# Designing a nanobody against Cytophagales Cas2

The target is Cas2 from Cytophagales, a CRISPR-associated endoribonuclease. The site is a mostly helical surface with an adjoining loop, and the binder is a 124-residue nanobody (VHH). All structures and outcomes here are computed, and none has been confirmed by experiment.

Target sequence: MTYLILYDISEDRIRTHISKHLEERGCRRVQKSVFMAKMSIEKYHEIRDYLQQIQDEYENDDTILFIPISQQVLRETYMIGNNIPFLDAVDDKKVLIF

Starting nanobody: QVQLQESGGGLVQAGGSLRLSCAASGRTRDARLMGWFRQAPGKEREFVAAVTWFMGETYYADSVKGRFTISRDNAKNTVFLQMNSLKPEDTAVYYCAGARGTRGYDEVAGMKYWGKGTQVTVSS

Folding the sequences together gives this model.
């Protein structure tokens, strides 16, 4: 299943912990606070539980969203501008935009 | 429902070292931050150092930075305070404390759980 992971975290330290963990687990950053990854249910639970522990420890109420996205929804996505990381995240065989 | 037990206090000469331990038991994950406070005779209890269980984030009072090191062993639910280059003004009862998280990490009012304290005496 492909997930879009979005967060709106005000504290730099917490954001850094979140982004570091997502990168270490092979999630691809597609915007400043937006990641995408295709992952198994087990990996999804592991990442979700890890980020929950960060939030609990800092007593932080800022939001993190995990949005499951079907391949149909991804194919219907309309892009204004160029976002190569997003295109790479959607398809292993890159759609080259010239 | 977190019980805290300090150990390792004692008498030491100035310039010496001591290592304090704090063993946590019970619902230990109710205290995501663990720390040390100290109280010298006639003074208010003051913050010394803190560490978080999950991320291992550390915090120090300015008066102990560079001399004291806090650490934790998650497997043993134990927090340590390594105190080096001890001074007579470090003489105090040292209390282990636990808080829900990092908010108020340096405040007595931010702590939910307390140990009974261990005496540290630094002679000149």
């Amino acid at each position: 299943m492909t997930y879009l992971i979005l967060y709106d975290i005000s504290e730099d330290r917490i954001r850094t912990h979140i982004s570091k963990h997502l990168e270490e687990r092979g999630c691809r950053r597609v915007q400043k606070s937006v990641f995408m990854a295709k992952m198994s249910i087990e990996k999804y639970h592991e990442i979700r539980d890890y980020l929950q522990q960060i939030q609990d420890e800092y007593e932080n109420d800022d939001t993190i969203l995990f949005i499951p996205i079907s391949q149909q929804v991804l194919r219907e996505t309309y892009m204004i501008g160029n976002n190569i990381p997003f295109l790479d995240a959607v398809d292993d065989k890159k759609v080259l935009i010239f | 429902q977190v019980q805290l037990q300090e150990s390792g206090g004692g008498l030491v000469q100035a310039g010496g070292s001591l290592r304090l331990s704090c063993a946590a038991s019970g619902r230990t994950r109710d205290a995501r931050l663990m720390g040390w406070f100290r109280q010298a005779p006639g003074k208010e209890r003051e913050f010394v150092a803190a560490v978080t269980w999950f991320m291992g984030e550390t915090y120090y009072a300015d008066s102990v930075k560079g001399r004291f090191t806090i650490s934790r062993d998650n497997a043993k639910n134990t927090v340590f305070l390594q105190m080096n280059s001890l001074k007579p003004e470090d003489t105090a009862v040292y209390y282990c404390a636990g808080a829900r998280g990092t908010r108020g990490y340096d405040e007595v009012a931010g702590m939910k759980y307390w140990g009974k304290g261990t005496q540290v005496t630094v002679s000149s």

Residues are numbered sequentially along each chain, without an antibody numbering scheme. The target presents R13, H17, Y50, Q53, I54, D56, E57 and Y58 on helices, and E59 and D61 in a loop. The starting nanobody meets it through R32 in CDR1, T52 to M55 and E57 in CDR2, and T102 and R103 in CDR3. Both chains begin with an E57, so its owner is always stated.

Edits are always to the nanobody. Each round alters the working design, meaning the best design so far, and is compared with it.

## The loops around target E57

Round 1 makes T52->P + G101->N, and the predicted consequence for complex formation is a large loss. In the working design, CDR2's T52 rests against target E57 and hydrogen-bonds to it, while CDR3's G101 only grazes target E57 and E59. The variant cannot be placed reliably on the target. Proline has no hydrogen-bond donor and asparagine adds bulk, but this round cannot separate their effects.

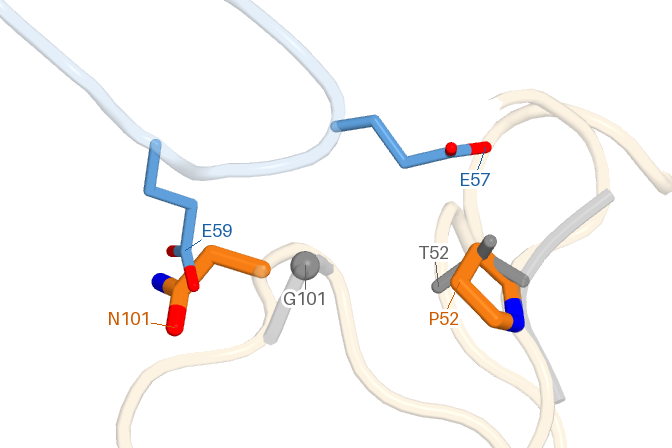
T52->P + G101->N laid onto the earlier pose near target E57 and E59, with old side chains gray, new ones orange and target residues blue. Here and below, any dashes link polar atoms that lie close in one sampled model; only those that persist from model to model count as bonds in the text.

In round 2, T52->D is predicted to make the nanobody a much poorer binder than the working design. Again no dependable pose emerges. Aspartate replaces the hydroxyl with a negative charge beside target E57, plausibly turning a hydrogen bond into a repulsion.

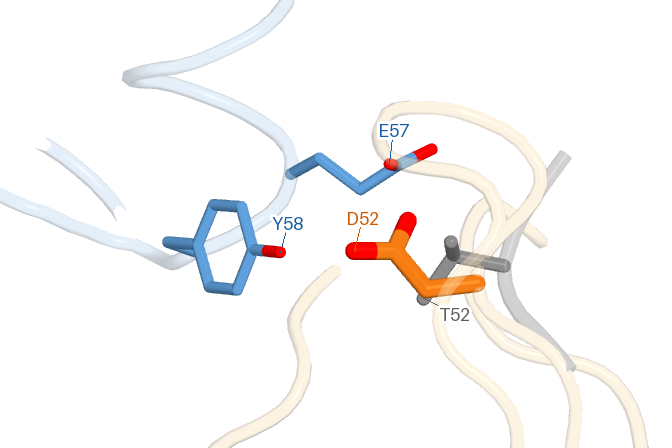
T52->D laid onto the earlier pose, with target E57 and Y58.

## CDR2 along target R13, H17 and Y58

Under round 3's M55->L + E57->D, interaction with the target is predicted to be favoured. L55 keeps methionine's contacts with target H17, I54 and E57, including the backbone hydrogen bond to the last of these, and also reaches target Y58. Binder D57 retains the hydrogen bonds to target H17 and Y58 and now lies against H17, but gives up the salt bridge to target R13. That arginine instead meets the backbone of binder T58 and the ring of binder Y59. The shorter side chains may let CDR2 sit more snugly, though neither earns the credit alone here. Both edits enter the working design.

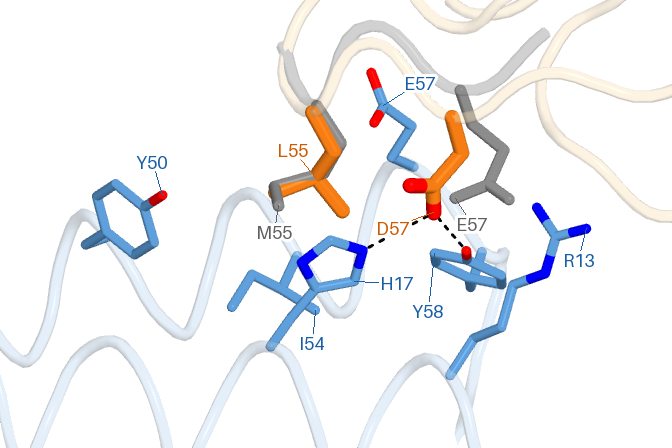
M55->L + E57->D among target R13, H17, Y50, I54, E57 and Y58.

Round 4 makes Y59->W in CDR2, with a predicted gain in complex formation. Tyrosine lies against target R13 alone, whereas tryptophan spans target R13 and Y58. Its broader ring system suits both an arginine and an aromatic neighbour, which probably explains the gain. W59 is carried forward, and the working design now holds L55, D57 and W59.

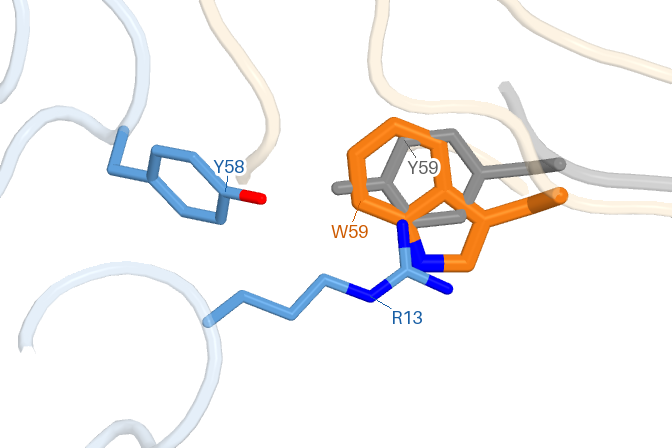
Y59->W beside target R13 and Y58.

Relative to this design, round 5's D57->V gives a far poorer binder in the prediction. Valine touches target R13 but cannot make aspartate's hydrogen bonds to target H17 and Y58. Binder L55 also loses its packing with target E57 and Y58, and binder W59 leaves R13. A new contact between binder F54 and target I54 does not compensate. The aspartate seems to help position its neighbours.

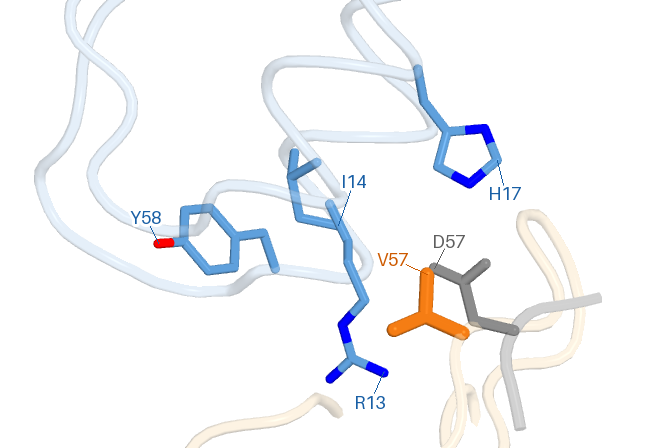
D57->V with target R13, I14, H17 and Y58.

With D57->E in round 6, the interaction is predicted to be disfavoured. Glutamate restores the salt bridge to target R13 and keeps the hydrogen bonds to target H17 and Y58, but no longer nestles against H17. This isolates a preference for aspartate in the working design. Since the charge is the same, length is the likely cause, and an added salt bridge need not mean a better design.

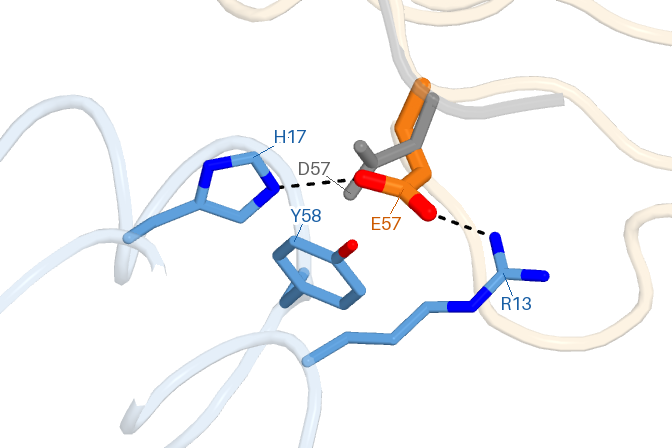
D57->E with target R13, H17 and Y58.

## The CDR2 tip and its neighbours

Round 7 makes F54->V, and the computed result is a large loss in complex formation. The phenylalanine ring lies across target Y50 and Q53. Valine reaches neither and touches target E57 instead. Its own backbone hydrogen bond to that glutamate survives, but the one from binder W53 goes. A small, branched side chain apparently cannot cover this stretch of helix.

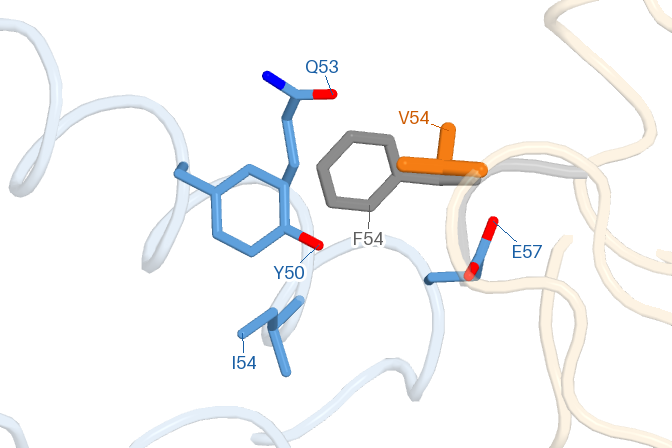
F54->V against target Y50, Q53, I54 and E57.

In round 8, L55->F + T102->I yields a much weaker predicted binder. L55 sits among target H17, I54, E57 and Y58, while CDR3's T102 leans on target Y58 and shares a backbone-to-backbone hydrogen bond with target E57. The variant's pose is too uncertain to read contacts from. Phenylalanine may overfill leucine's space, but the loss of threonine's hydroxyl could also contribute.

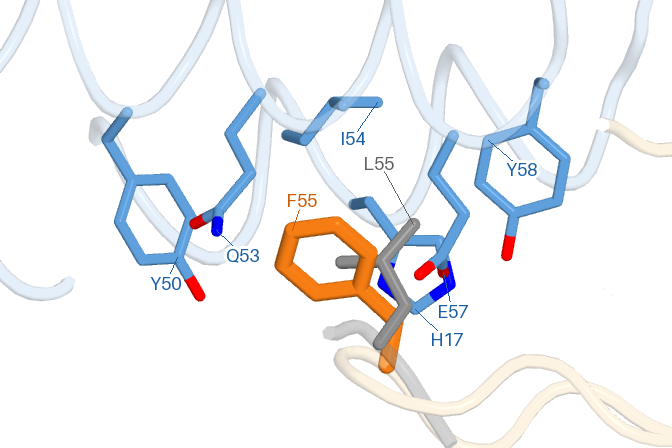
L55->F among target H17, Y50, Q53, I54, E57 and Y58.

Under round 9's G56->K + D57->Q, the modelled interaction is strongly disfavoured. K56, like the glycine, hardly meets target E57. Q57 hydrogen-bonds to target E57 and Y58 and rests on Y58, abandoning target H17. Binder R32 shifts from target E57 to a hydrogen bond with target Q53 and a salt bridge with target D56, and binder T102 gains contact with target E57. Meanwhile, binder W53 loses its backbone bond and binder L55 parts from target Y58. Either losing the flexible glycine or replacing the short acid could drive this rearrangement.

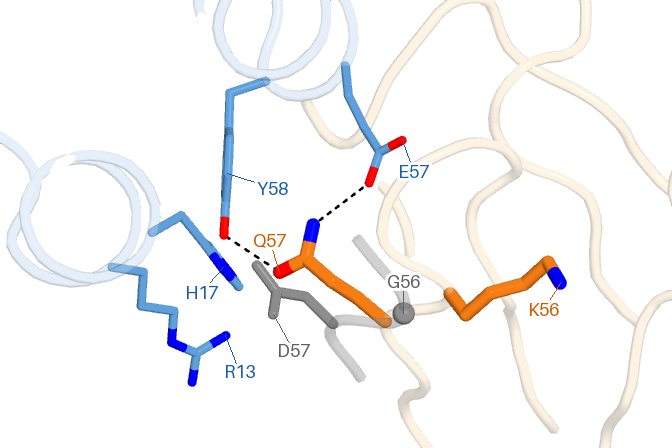
G56->K + D57->Q with target R13, H17, E57 and Y58.

## The CDR1 and CDR3 flanks

Round 10 makes R32->P in CDR1, for a large predicted loss in complex formation. Arginine lies along target D56 and E57, where its positive charge suits the acidic surface. Proline only brushes target E57, and binder W53 again loses its backbone hydrogen bond. Lost reach, lost charge and a stiffer loop may all play a part.

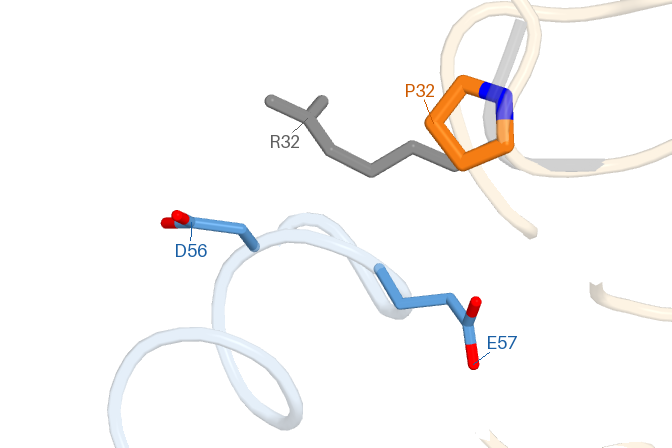
R32->P near target D56 and E57.

In round 11, G101->N alone is expected to make a far poorer binder than the working design. Where glycine makes almost no contact, asparagine touches target E59 and hydrogen-bonds to it. However, binder R103 loses both its backbone hydrogen bond to that residue and its packing against it. The new side chain appears to displace a more useful contact, so glycine may matter for the room it leaves.

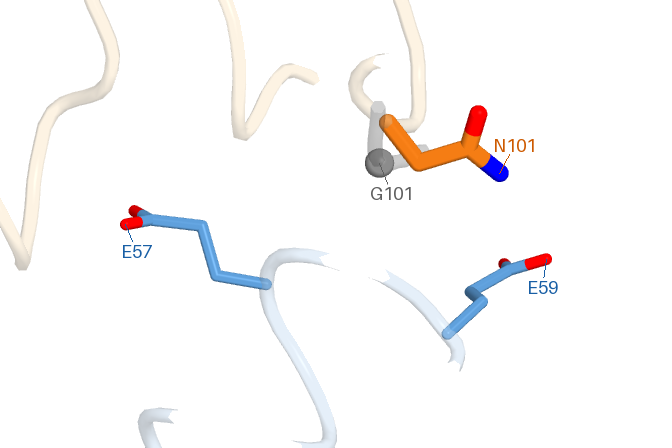
G101->N near target E57 and E59.

## Both sides of the CDR2 hairpin

With round 12's T52->R + D57->Y, interaction with the target is predicted to be heavily disfavoured. The edits replace the threonine bonded to target E57 and the aspartate bonded to target H17 and Y58, and the complex has no trustworthy pose. Both new side chains are much larger, so crowding at either position is plausible.

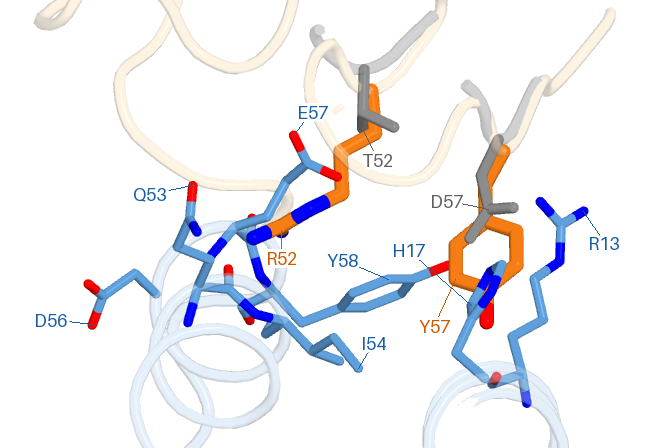
T52->R + D57->Y laid onto the earlier pose, with target R13, H17, Q53, I54, D56, E57 and Y58.

Round 13 makes T58->Q, with essentially no predicted difference in complex formation. Binder position 58 hydrogen-bonds to target R13 through its backbone, which glutamine does just as threonine does. A salt bridge appears between binder R103 and target D61 without a clear benefit. The working design keeps T58.

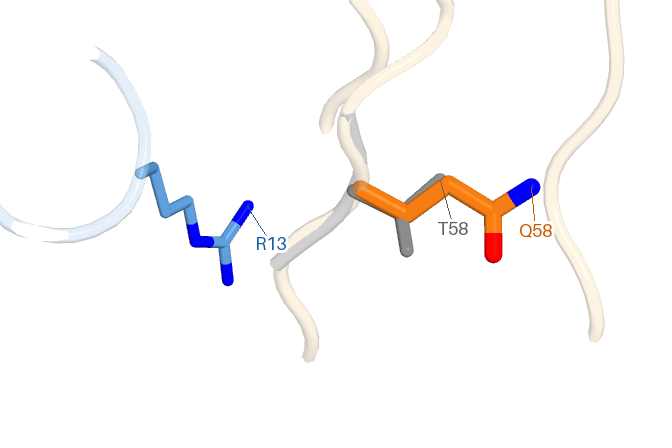
T58->Q beside target R13.

In round 14, F54->I + W59->Q leaves the nanobody a much poorer predicted binder. It removes the ring lying on target Y50 and Q53 together with the ring spanning target R13 and Y58. No reliable placement results. The loss of aromatic surface is a reasonable explanation, though each edit's share is unknown.

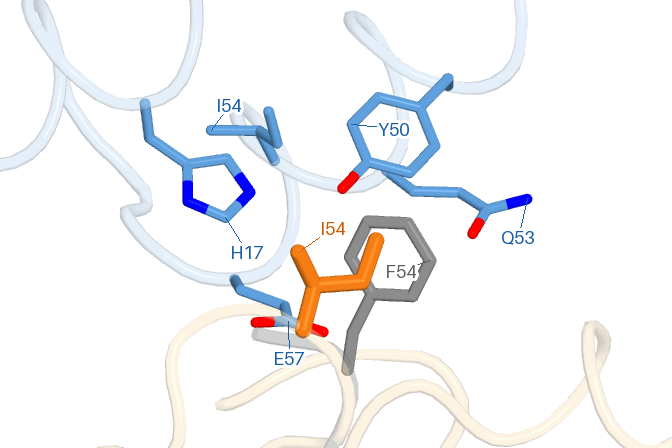
F54->I with target H17, Y50, Q53, I54 and E57.

Under round 15's F54->M + T102->I, the computed interaction is strongly disfavoured. Methionine still touches target Y50 and Q53 and keeps the backbone bond to target E57. Isoleucine preserves threonine's contacts with target E57 and Y58 and adds a backbone hydrogen bond to target E59. What disappears is binder W53's backbone bond to target E57. These modest changes do not fully explain so large a drop, and neither edit can be singled out.

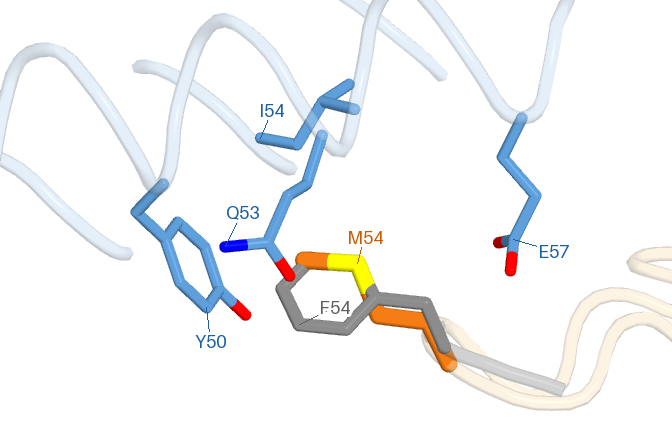
F54->M against target Y50, Q53, I54 and E57.

Round 16 makes R32->N + L55->E, and the prediction is a large loss in complex formation. The variant has no credible pose. Asparagine removes the positive charge beside target D56 and E57, while glutamate puts a negative one where leucine meets target I54, Y58 and E57. Either could be a poor match for this acidic, partly hydrophobic surface.

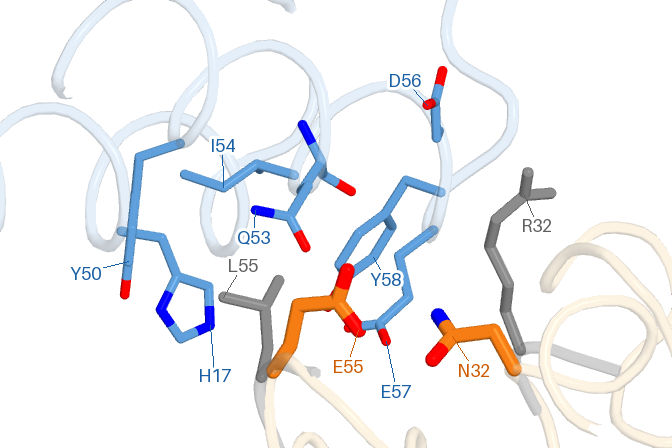
R32->N + L55->E laid onto the earlier pose, with target H17, Y50, Q53, I54, D56, E57 and Y58.

In round 17, W53->R + F54->H is modelled as a far poorer binder than the working design. Both original residues offer backbone hydrogen bonds to target E57, and F54 also covers target Y50 and Q53. The new pose is unreliable. Histidine is smaller and more polar than phenylalanine, and losing tryptophan may alter the loop's shape, but the two effects remain entangled.

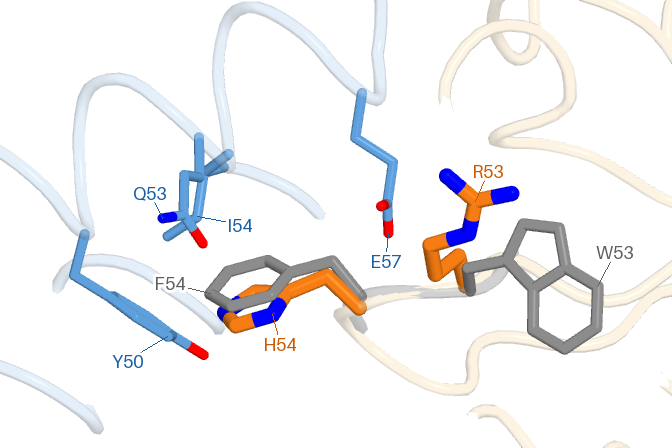
W53->R + F54->H with target Y50, Q53, I54 and E57.

With T52->K in round 18, the predicted interaction is sharply disfavoured. Lysine might seem a natural partner for target E57, yet replacing threonine's hydrogen bond and close contact leaves no dependable pose. Since aspartate also fares badly here, the position probably needs a small, neutral donor more than either charge.

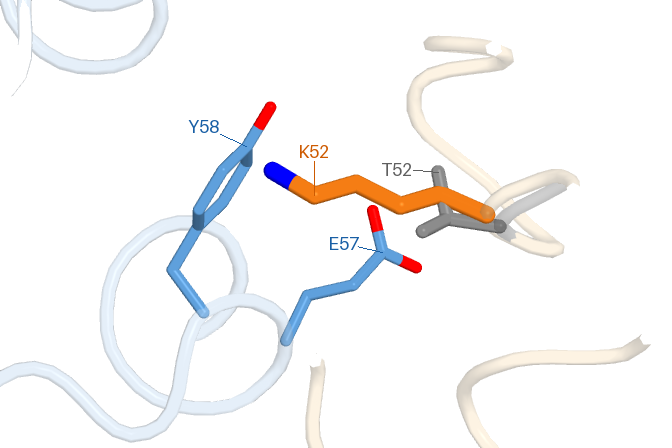
T52->K laid onto the earlier pose, with target E57 and Y58.

## The whole interface

The best design overall is the one from round 4, carrying M55->L + E57->D + Y59->W. It is predicted to bind far better than the starting nanobody, and its interface is modelled with confidence.

Final nanobody: QVQLQESGGGLVQAGGSLRLSCAASGRTRDARLMGWFRQAPGKEREFVAAVTWFLGDTWYADSVKGRFTISRDNAKNTVFLQMNSLKPEDTAVYYCAGARGTRGYDEVAGMKYWGKGTQVTVSS

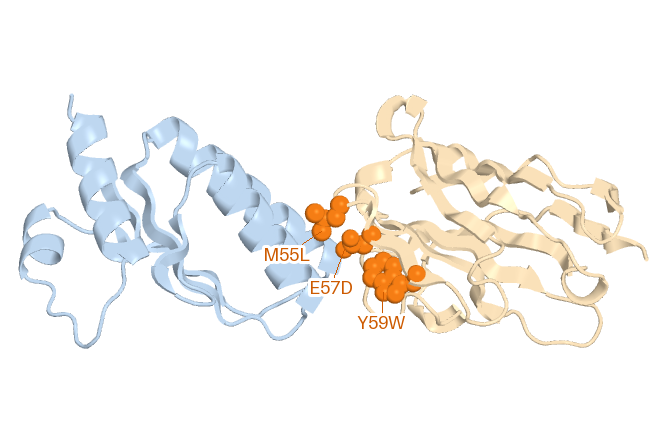
The final complex, with the target pale blue, the nanobody pale orange and the side chains that differ from the start as orange spheres.

The predictions favour a binder built around target E57, which hydrogen-bonds to the side chain of binder T52 and the backbones of binder W53, F54, L55 and T102. Beside this network, they favour phenylalanine at binder position 54 over target Y50 and Q53, and a medium-sized hydrophobic residue, leucine, at 55 against target H17, I54 and Y58. Binder position 57 does best with a short acid bonding to target H17 and Y58, and 59 with a broad aromatic bridging target R13 and Y58. On the flanks, binder R32 suits target D56 and E57, and binder G101 appears to leave R103 room to hold target E59. Binder position 58 works through its backbone and accepts threonine or glutamine.

The predictions argue against charged side chains at binder position 52, a small one at 54, a longer or nonpolar one at 57, proline at 32 and asparagine at 101. They also discourage pursuing a new salt bridge or hydrogen bond at the expense of the existing fit.